# Side-chain choices in a minibinder for a ChrR-like cupin

The target is a bacterial protein containing a ChrR-like cupin domain. Its binding site is a stretch of β-strands and nearby loops, where hydrophobic side chains mix with polar and acidic ones.

Target sequence: MFRFDMSTIEWTHFQGSPRFDYHIDYAIAVLGAQPDIGVIDLLVKWAPNAYCHYHRHLAATTTLVLGGEQNLYETTNTGETIHKVRKAGDYALSPGGDLHMEQAGPDGALIFFGFVSADGRLFETLDKDHNTLATATVQEWAAGNIDGGRRTSIG

Starting binder, a helical design of 84 residues: MSAREQALREVLEDPAVEEILKSSGLSPRVQEVFLALVAVGRDRDPKVVDEFRGYFALVRDLSGAEKADLLEAARDYRELFRRS

Predicted complex (target, then binder):
């Protein structure tokens, strides 16, 4: 895990449950939001080698890797998995629609995400059968409801 | 004028950016990364992103404290737009 301390940042921690057969250990903080125009900036940190939940992006997303390594395992239209790697200093754009899970490298990961949502939705958490378990929204997360029922809905 | 020069001009004319640069005491390389982050966030064109990749590469050399300074600036930028 990178050494990083930023005063007044509020982390919301997520860990796995029996529903998921991969190691989940990450945290999210909202850096700022402009809900009226669908904008939210997030900071996300992963424990070493840990995953976030499998999910589909619903909003345009910019990514800046601040530390460590981001391994994306992205599902294609044909069901194949593509492995993309981003390291500190790498920046990427996505228009949304990406279907993937992310895994940190051996030193963890610290990543800035900038979202722009046309309809207020950010991403949906999926189970292994691609059923939607929860949907994250700008309004809920800007209001401090970052869980959004995630622990209740996703286990 | 290049896409980078135009994007930077627009960012530097933003009153929120001016306030942050004046009040935050950011090191020169943190300032460069911050300005790049604002620029590509405002103009999400791949051509603009390509013009700023060198600035984002500076992140590799930032200390934990410098990364915190960058993120505080990013947070302040959003907070200044939330004022009403």
């Amino acid at each position: 895990m990178f050494r990083f301390d930023m005063s007044t940042i509020e982390w919301t921690h997520f860990q796995g449950s029996p529903r998921f057969d991969y190691h989940i250990d990450y945290a999210i903080a909202v850096l700022g939001a402009q809900p009226d125009i669908g904008v939210i900036d997030l900071l996300v940190k992963w424990a070493p080698n840990a995953y976030c939940h499998y999910h589909r992006h619903l909003a345009a997303t910019t990514t800046l890797v601040l530390g460590g390594e981001q391994n994306l395992y992205e599902t294609t239209n044909t069901g194949e998995t593509i492995h993309k790697v981003r390291k500190a200093g790498d920046y990427a754009l996505s228009p949304g629609g990406d279907l993937h899970m992310e895994q940190a490298g051996p030193d963890g990961a610290l990543i800035f995400f900038g979202f722009v949502s046309a309809d207020g939705r950010l991403f949906e958490t999926l189970d292994k059968d691609h059923n939607t378990l929860a949907t994250a929204t700008v309004q809920e997360w800007a209001a401090g409801n970052i869980d959004g029922g995630r622990r209740t809905s996703i286990g | 004028m290049s896409a980078r020069e135009q994007a930077l001009r627009e960012v530097l004319e933003d009153p929120a950016v001016e306030e942050i640069l004046k009040s935050s005491g950011l090191s020169p390389r943190v300032q460069e990364v911050f300005l790049a982050l604002v620029a590509v966030g405002r103009d999400r064109d791949p051509k603009v992103v390509d013009e700023f990749r060198g600035y984002f590469a500076l992140v590799r050399d930032l200390s934990g404290a410098e990364k915190a300074d960058l993120l505080e600036a990013a947070r302040d930028y959003r907070e200044l737009f939330r004022r009403s």

Structures and effects on binding are a model's predictions, not measurements. Every substitution is in the binder, and each mutant is built from and compared with the current lead, initially the starting design.

## 1. R44S and R53A

Problem: The binder's loop residue Arg44 rests on target Ala60 and Val116, and its Arg53 hydrogen-bonds to the backbone of target Tyr91. What happens when both are shortened?

Solution: Predicted affinity is much lower, and the model cannot place the mutant reliably. Serine and alanine probably lack the reach for these contacts, though either could be responsible.

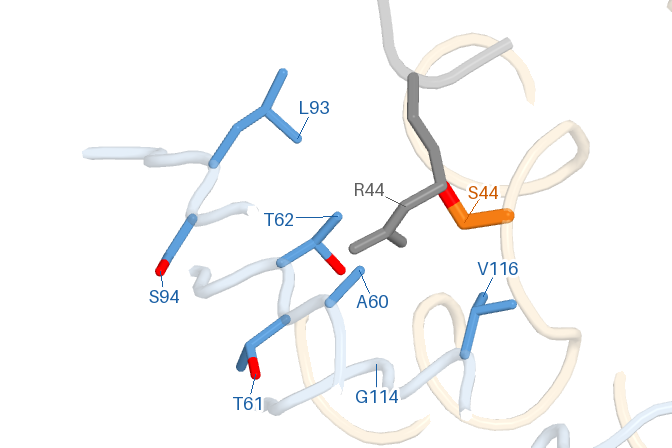
R44S overlaid on the lead's pose near target Ala60 and Val116, with the old side chain gray, the new one orange and target residues blue. Throughout, dashed lines are the polar contacts of just the one model drawn; some don't hold up in repeat predictions, and the text doesn't count them.

## 2. P46V and R78E

Problem: Binder Pro46 touches target Leu93. Binder Arg78 lies over target Gly32 and Val39, hydrogen-bonds to Gln34 and forms a salt bridge with Asp41. How do valine and glutamate fare?

Solution: By the model, binding is far less likely, and no dependable complex emerges. Glutamate may be repelled by target Asp41, but losing the rigid proline could also matter.

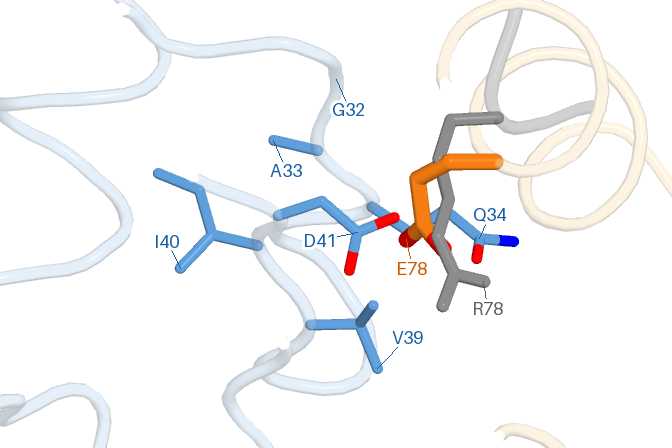
R78E overlaid on the lead's pose near target Gln34, Val39 and Asp41.

## 3. F56M and K67T

Problem: Binder Phe56 sits against target Leu64 and Tyr91, while binder Lys67 hydrogen-bonds to the backbone of target Leu66. What follows from methionine and threonine?

Solution: Predicted affinity falls steeply, leaving the binder's position uncertain. Methionine lacks a flat ring to cover this patch, and short, β-branched threonine suits helices poorly; either may contribute.

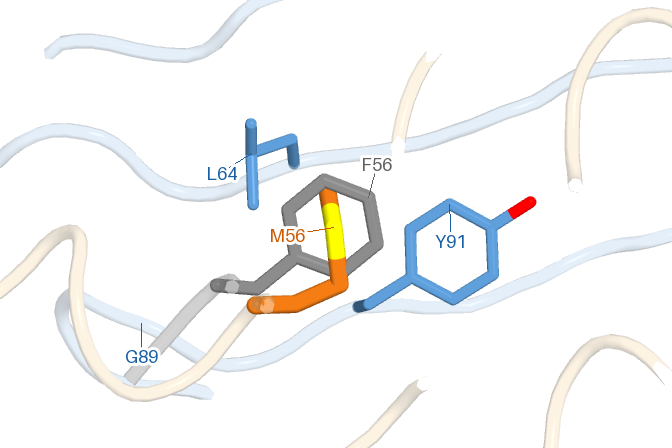
F56M beside target Leu64, Gly89 and Tyr91.

## 4. D45E and K67L

Problem: Binder Asp45, in a loop, has no lasting target contact, and binder Lys67 bonds to the target's Leu66 backbone. What do these substitutions do?

Solution: Predicted affinity is about the same, so the current lead stays. Glu45 also makes no lasting contact, while Leu67 nestles against target Phe4 and Leu66. Hydrophobic contact may compensate for the lost hydrogen bond.

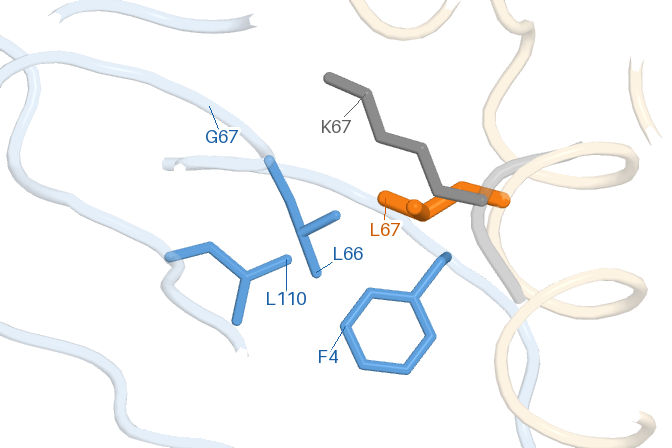
K67L beside target Phe4 and Leu66.

## 5. L37Y and R78Y

Problem: Binder Leu37 touches target Phe112, and binder Arg78 pairs with target Asp41 and bonds to Gln34. What if both become tyrosine?

Solution: The mutant is much less likely to bind, by the model. Tyr37 keeps the Phe112 contact and hydrogen-bonds to Asp41. Tyr78 covers target Gly32, Ala33, Val39 and Asp41, without the salt bridge or Gln34 bond. Bulky rings may fit this partly polar area poorly.

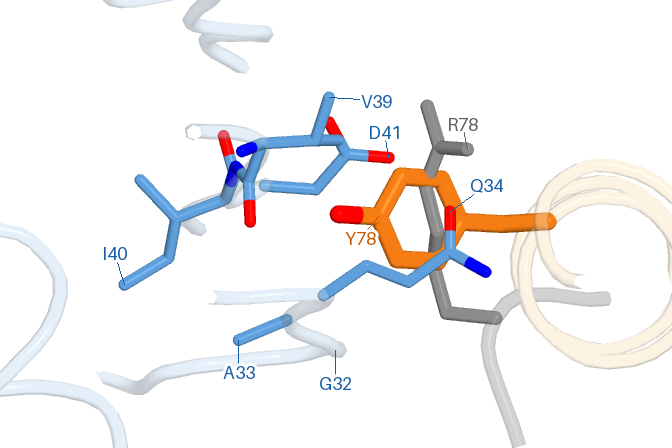
R78Y beside target Gly32, Ala33, Val39 and Asp41.

## 6. R44Y and V59L

Problem: Binder Arg44 lies against target Ala60 and Val116, and binder Val59 sits among target Leu64, Leu66 and Gly89. How does this pair perform?

Solution: Predicted affinity is far lower, with no trustworthy binding position. Leucine might crowd the space valine fills, or tyrosine might be too rigid to replace arginine.

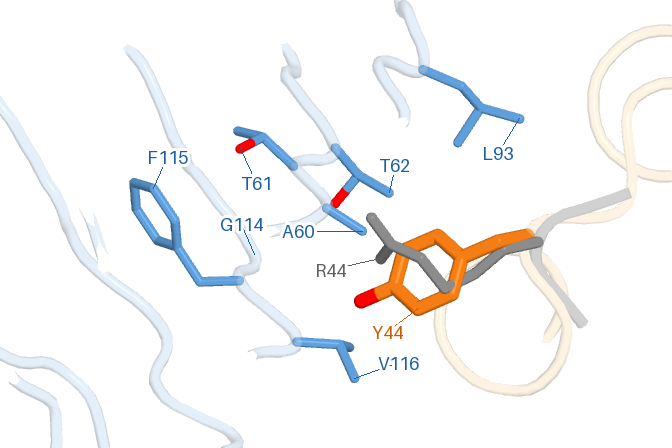
R44Y overlaid on the lead's pose near target Ala60, Thr62 and Val116.

## 7. V49D and R53W

Problem: Binder Val49 touches target Tyr91 and Leu93, and binder Arg53 bonds to that tyrosine's backbone. What do aspartate and tryptophan bring?

Solution: The model finds binding much less likely and settles on no clear arrangement. Burying a charge against hydrophobic residues is probably costly, and tryptophan may not reproduce arginine's hydrogen bond.

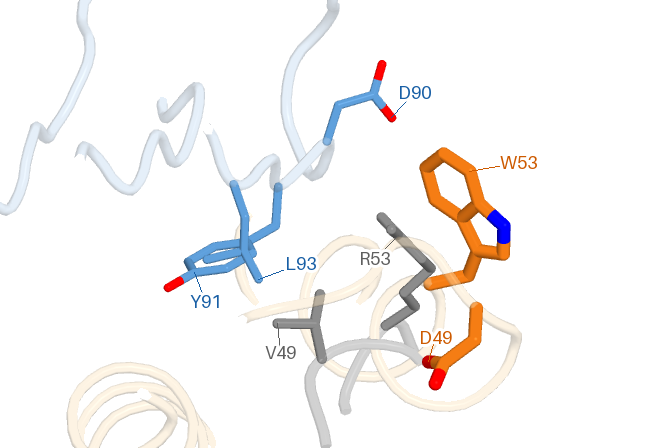
V49D and R53W overlaid on the lead's pose near target Asp90, Tyr91 and Leu93.

## 8. V40I and R60K

Problem: Binder Val40 touches target Tyr91. Binder Arg60 rests on target Ala88, hydrogen-bonds to its backbone and forms a salt bridge with Asp90. What is the effect of two conservative substitutions?

Solution: Predicted affinity drops sharply. Ile40 still touches Tyr91, but Lys60 only leans on Ala88, and binder Phe81 loses contact with target Gln34. Arginine's branched tip may be needed to make both polar interactions, although V40I cannot be excluded as a cause.

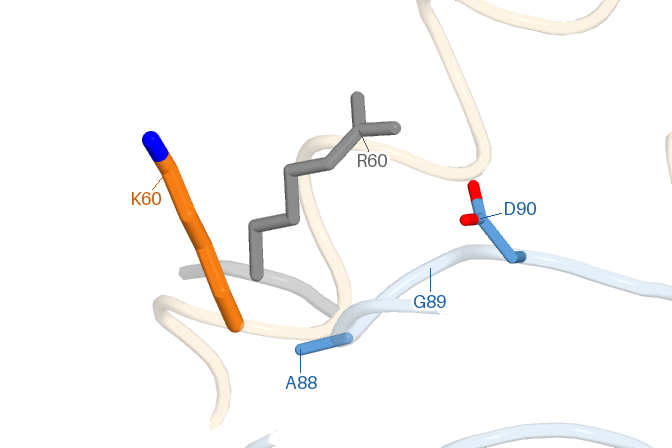
R60K beside target Ala88, Gly89 and Asp90.

## 9. L71R and R75Y

Problem: Binder Leu71 fits among target Phe4, Met6, Leu43 and Leu66. Binder Arg75 hydrogen-bonds to target Thr8 and touches Leu31. How does the mutant compare?

Solution: It is far less likely to bind, by the model, and its placement is unresolved. A charge in that hydrophobic pocket is the likeliest cause, though Tyr75 may add to it.

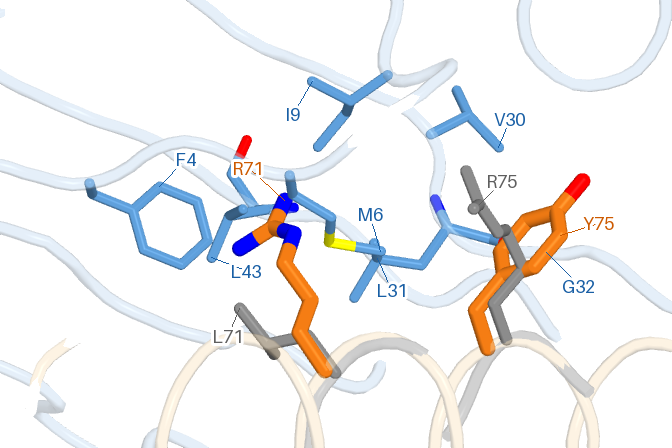
L71R and R75Y overlaid on the lead's pose near target Phe4, Met6, Leu31 and Leu43.

## 10. F56H and G64A

Problem: Binder Phe56 covers target Leu64 and Tyr91, while binder Gly64 just grazes target Phe4. What results from histidine and alanine?

Solution: Much lower affinity is predicted, without a credible complex. Histidine's smaller, polar ring probably suits the hydrophobic patch poorly, but alanine's share is unknown.

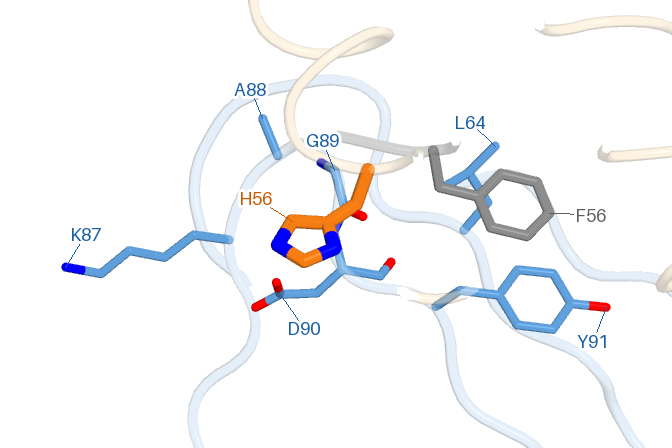
F56H overlaid on the lead's pose near target Leu64 and Tyr91.

## 11. L37V and S84Q

Problem: Binder Leu37 meets target Phe112, and the binder's terminal Ser84 has no persistent partner. What changes with valine and glutamine?

Solution: Predicted affinity is much lower. Val37 still meets Phe112, Gln84 remains free, and binder Arg78 loses its hydrogen bond to target Gln34. These modest differences do not readily explain so large a fall.

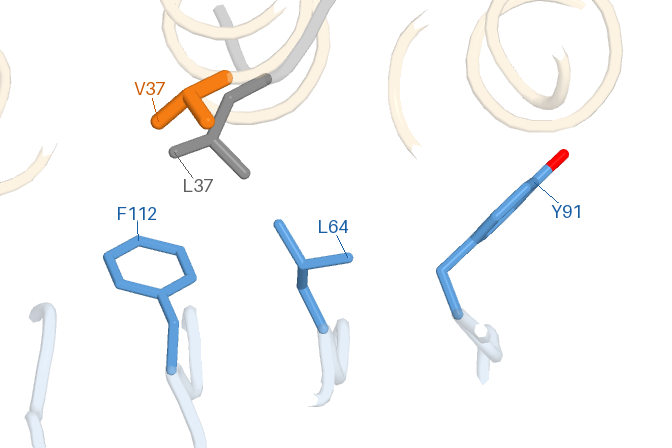
L37V beside target Leu64, Tyr91 and Phe112.

## 12. G64D and A74R

Problem: Binder Gly64 and Ala74 only brush target Phe4 and Phe112, respectively. What do charged side chains do here?

Solution: Predicted affinity is higher, and this mutant becomes the current lead, carrying both substitutions forward. Arg74 forms a salt bridge with target Asp41 and lies against Phe112, whereas Asp64 only skims target Arg3 and Phe4. Binder Arg75 also gains a hydrogen bond to the target's Thr8 backbone. Arg74 plausibly supplies the gain, but is not tested alone.

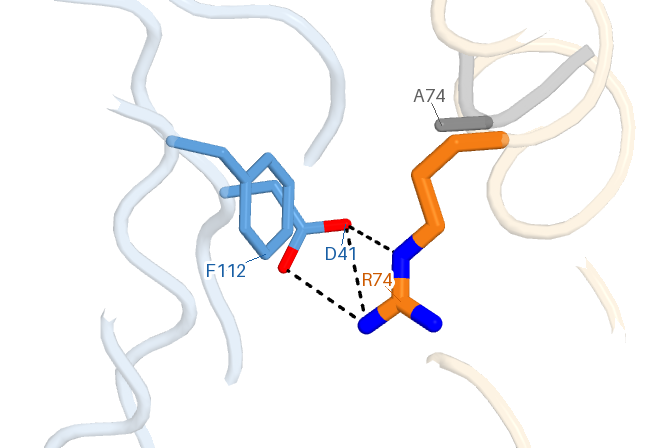
A74R beside target Asp41 and Phe112.

## 13. K67Y and R78V

Problem: In the current lead, Lys67 touches target Phe4 and bonds to the Leu66 backbone, and binder Arg78 engages target Gln34 and Asp41. How do tyrosine and valine compare?

Solution: Binding becomes far less likely, by the model, which offers no firm placement. Valine cannot hydrogen-bond through its side chain, and tyrosine may be too broad for a spot that tolerates leucine.

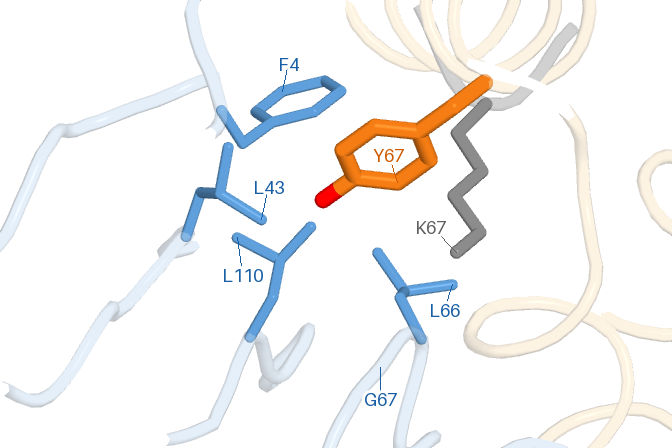
K67Y overlaid on the lead's pose near target Phe4, Leu43 and Leu66.

## 14. L37A and L71G

Problem: Binder Leu37 contacts target Phe112, and binder Leu71 fills the pocket of target Phe4, Met6, Leu43 and Leu66. What if both shrink?

Solution: Predicted affinity is far lower, and the docking is uncertain. Both substitutions remove hydrophobic surface, and glycine may also loosen the binder's helix.

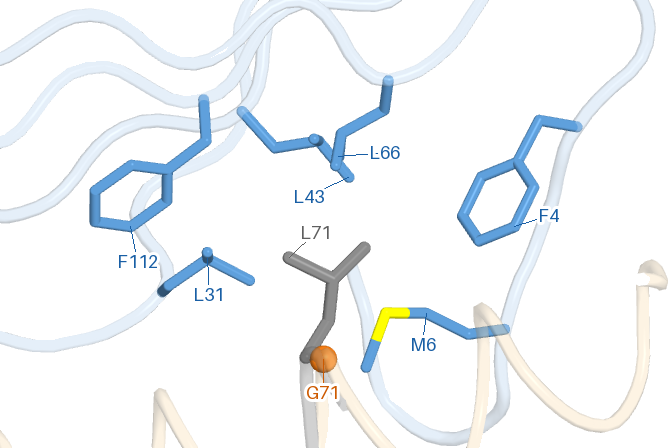
L71G overlaid on the lead's pose near target Phe4, Met6, Leu43 and Leu66.

## 15. D64S and K67R

Problem: Binder Asp64 skims target Arg3 and Phe4, while binder Lys67 touches Phe4 and bonds to the target's Leu66 backbone. What do serine and arginine do?

Solution: A large fall in affinity is predicted. Ser64 only grazes Phe4, and Arg67 keeps the backbone bond but leaves Phe4. Binder Arg75 also loses hydrogen bonds to the backbone of target Ser7 and Thr8, suggesting that this helix sits less snugly.

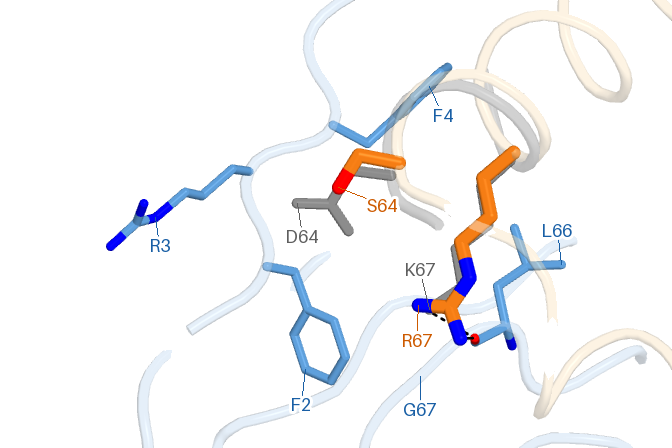
D64S and K67R beside target Arg3, Phe4 and Leu66.

## 16. E72Q and F81M

Problem: Binder Glu72 touches target Met6 and hydrogen-bonds to Ser7, and binder Phe81 rests on target Gln34. What comes of glutamine and methionine?

Solution: The mutant is more likely to bind, by the model, and becomes the current lead. Gln72 only brushes target Met6 and Thr8, while Met81 hydrogen-bonds to Gln34 through its own backbone. Binder Arg78 now lies against target Ala33 and Gln34, packing less on Asp41 but keeping the salt bridge. The helix end may settle better, though neither substitution can be credited alone.

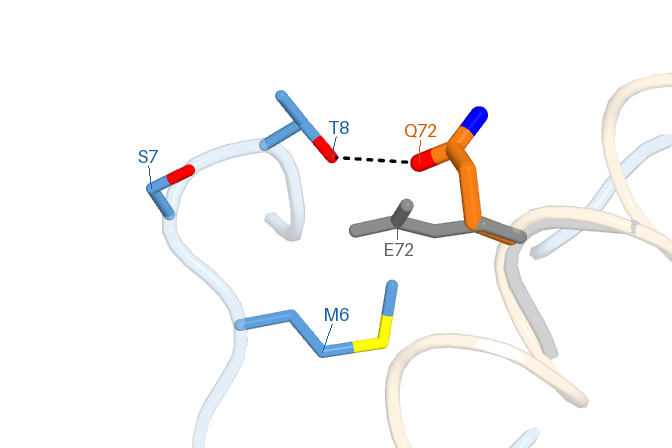
E72Q beside target Met6, Ser7 and Thr8.

## 17. R75I and R78Q

Problem: Binder Arg75 bonds to target Thr8 and touches Leu31, and binder Arg78 bonds to target Gln34 and pairs with Asp41. What happens when both charges go?

Solution: Predicted affinity barely changes, and the current lead is kept. Ile75 retains the Leu31 contact, and Gln78 hydrogen-bonds to both Gln34 and Asp41, although binder Met81 loses its backbone bond. Hydrogen bonding may therefore suffice at position 78, at least while binder Arg74 is available to pair with Asp41.

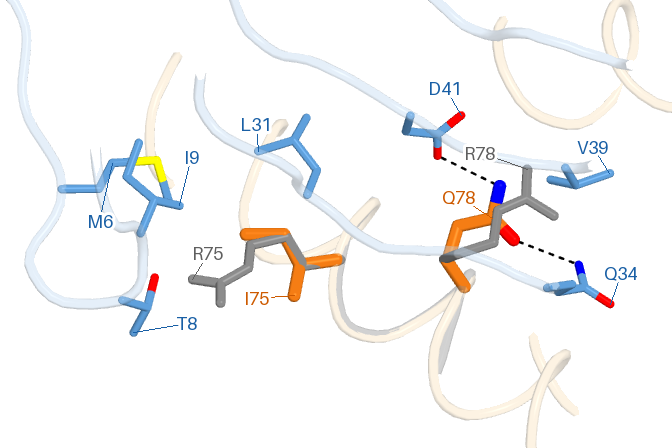
R75I and R78Q beside target Thr8, Leu31, Gln34 and Asp41.

## 18. V59F and R78Y

Problem: Binder Val59 sits among target Leu64, Leu66 and Gly89, and binder Arg78 links target Gln34 and Asp41. How do aromatic rings fare?

Solution: By the model, binding is much less likely. Phe59 additionally reaches target Val65 and Asp90, and Tyr78 hydrogen-bonds to Asp41 but not Gln34. Binder Arg60 loses its bond to target Ala88, Arg74 its contact with target Phe112, and Met81 its bond to Gln34. The rings may be displacing their neighbours.

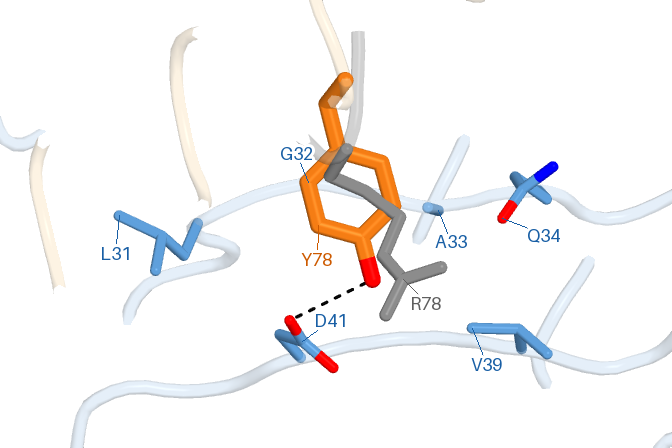
R78Y beside target Gly32, Ala33, Gln34 and Asp41.

## What the target wants from a binder

The best design overall is mutant 16, which carries G64D, E72Q, A74R and F81M. Its interface is confidently modelled, and its predicted affinity is higher than the starting design's.

Final sequence: MSAREQALREVLEDPAVEEILKSSGLSPRVQEVFLALVAVGRDRDPKVVDEFRGYFALVRDLSDAEKADLLQARRDYRELMRRS

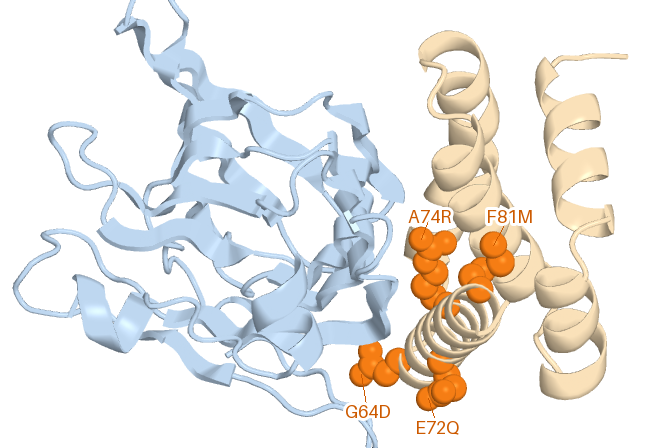
The final complex, with the target pale blue, the binder pale orange and side chains that differ from the start as orange spheres.

Because substitutions come in pairs, lessons about single positions are inferences. The predictions favor a closely fitted hydrophobic centre: binder Leu71 in the pocket of target Phe4, Met6, Leu43 and Leu66, binder Phe56 and Val59 around target Leu64, binder Val49 on target Tyr91 and Leu93, and binder Leu37 on target Phe112.

Around it, they favor long polar side chains: binder Arg60 at target Ala88 and Asp90, binder Arg74 at target Asp41, and arginine or glutamine at binder position 78, bonding to both Gln34 and Asp41. Binder Arg44 and Arg53 appear worth keeping, while position 67 accepts lysine or leucine, and position 75 arginine or isoleucine.

The predictions argue against charges on the hydrophobic patches, resizing the well-fitted hydrophobic residues, and glutamate, valine or tyrosine at binder position 78.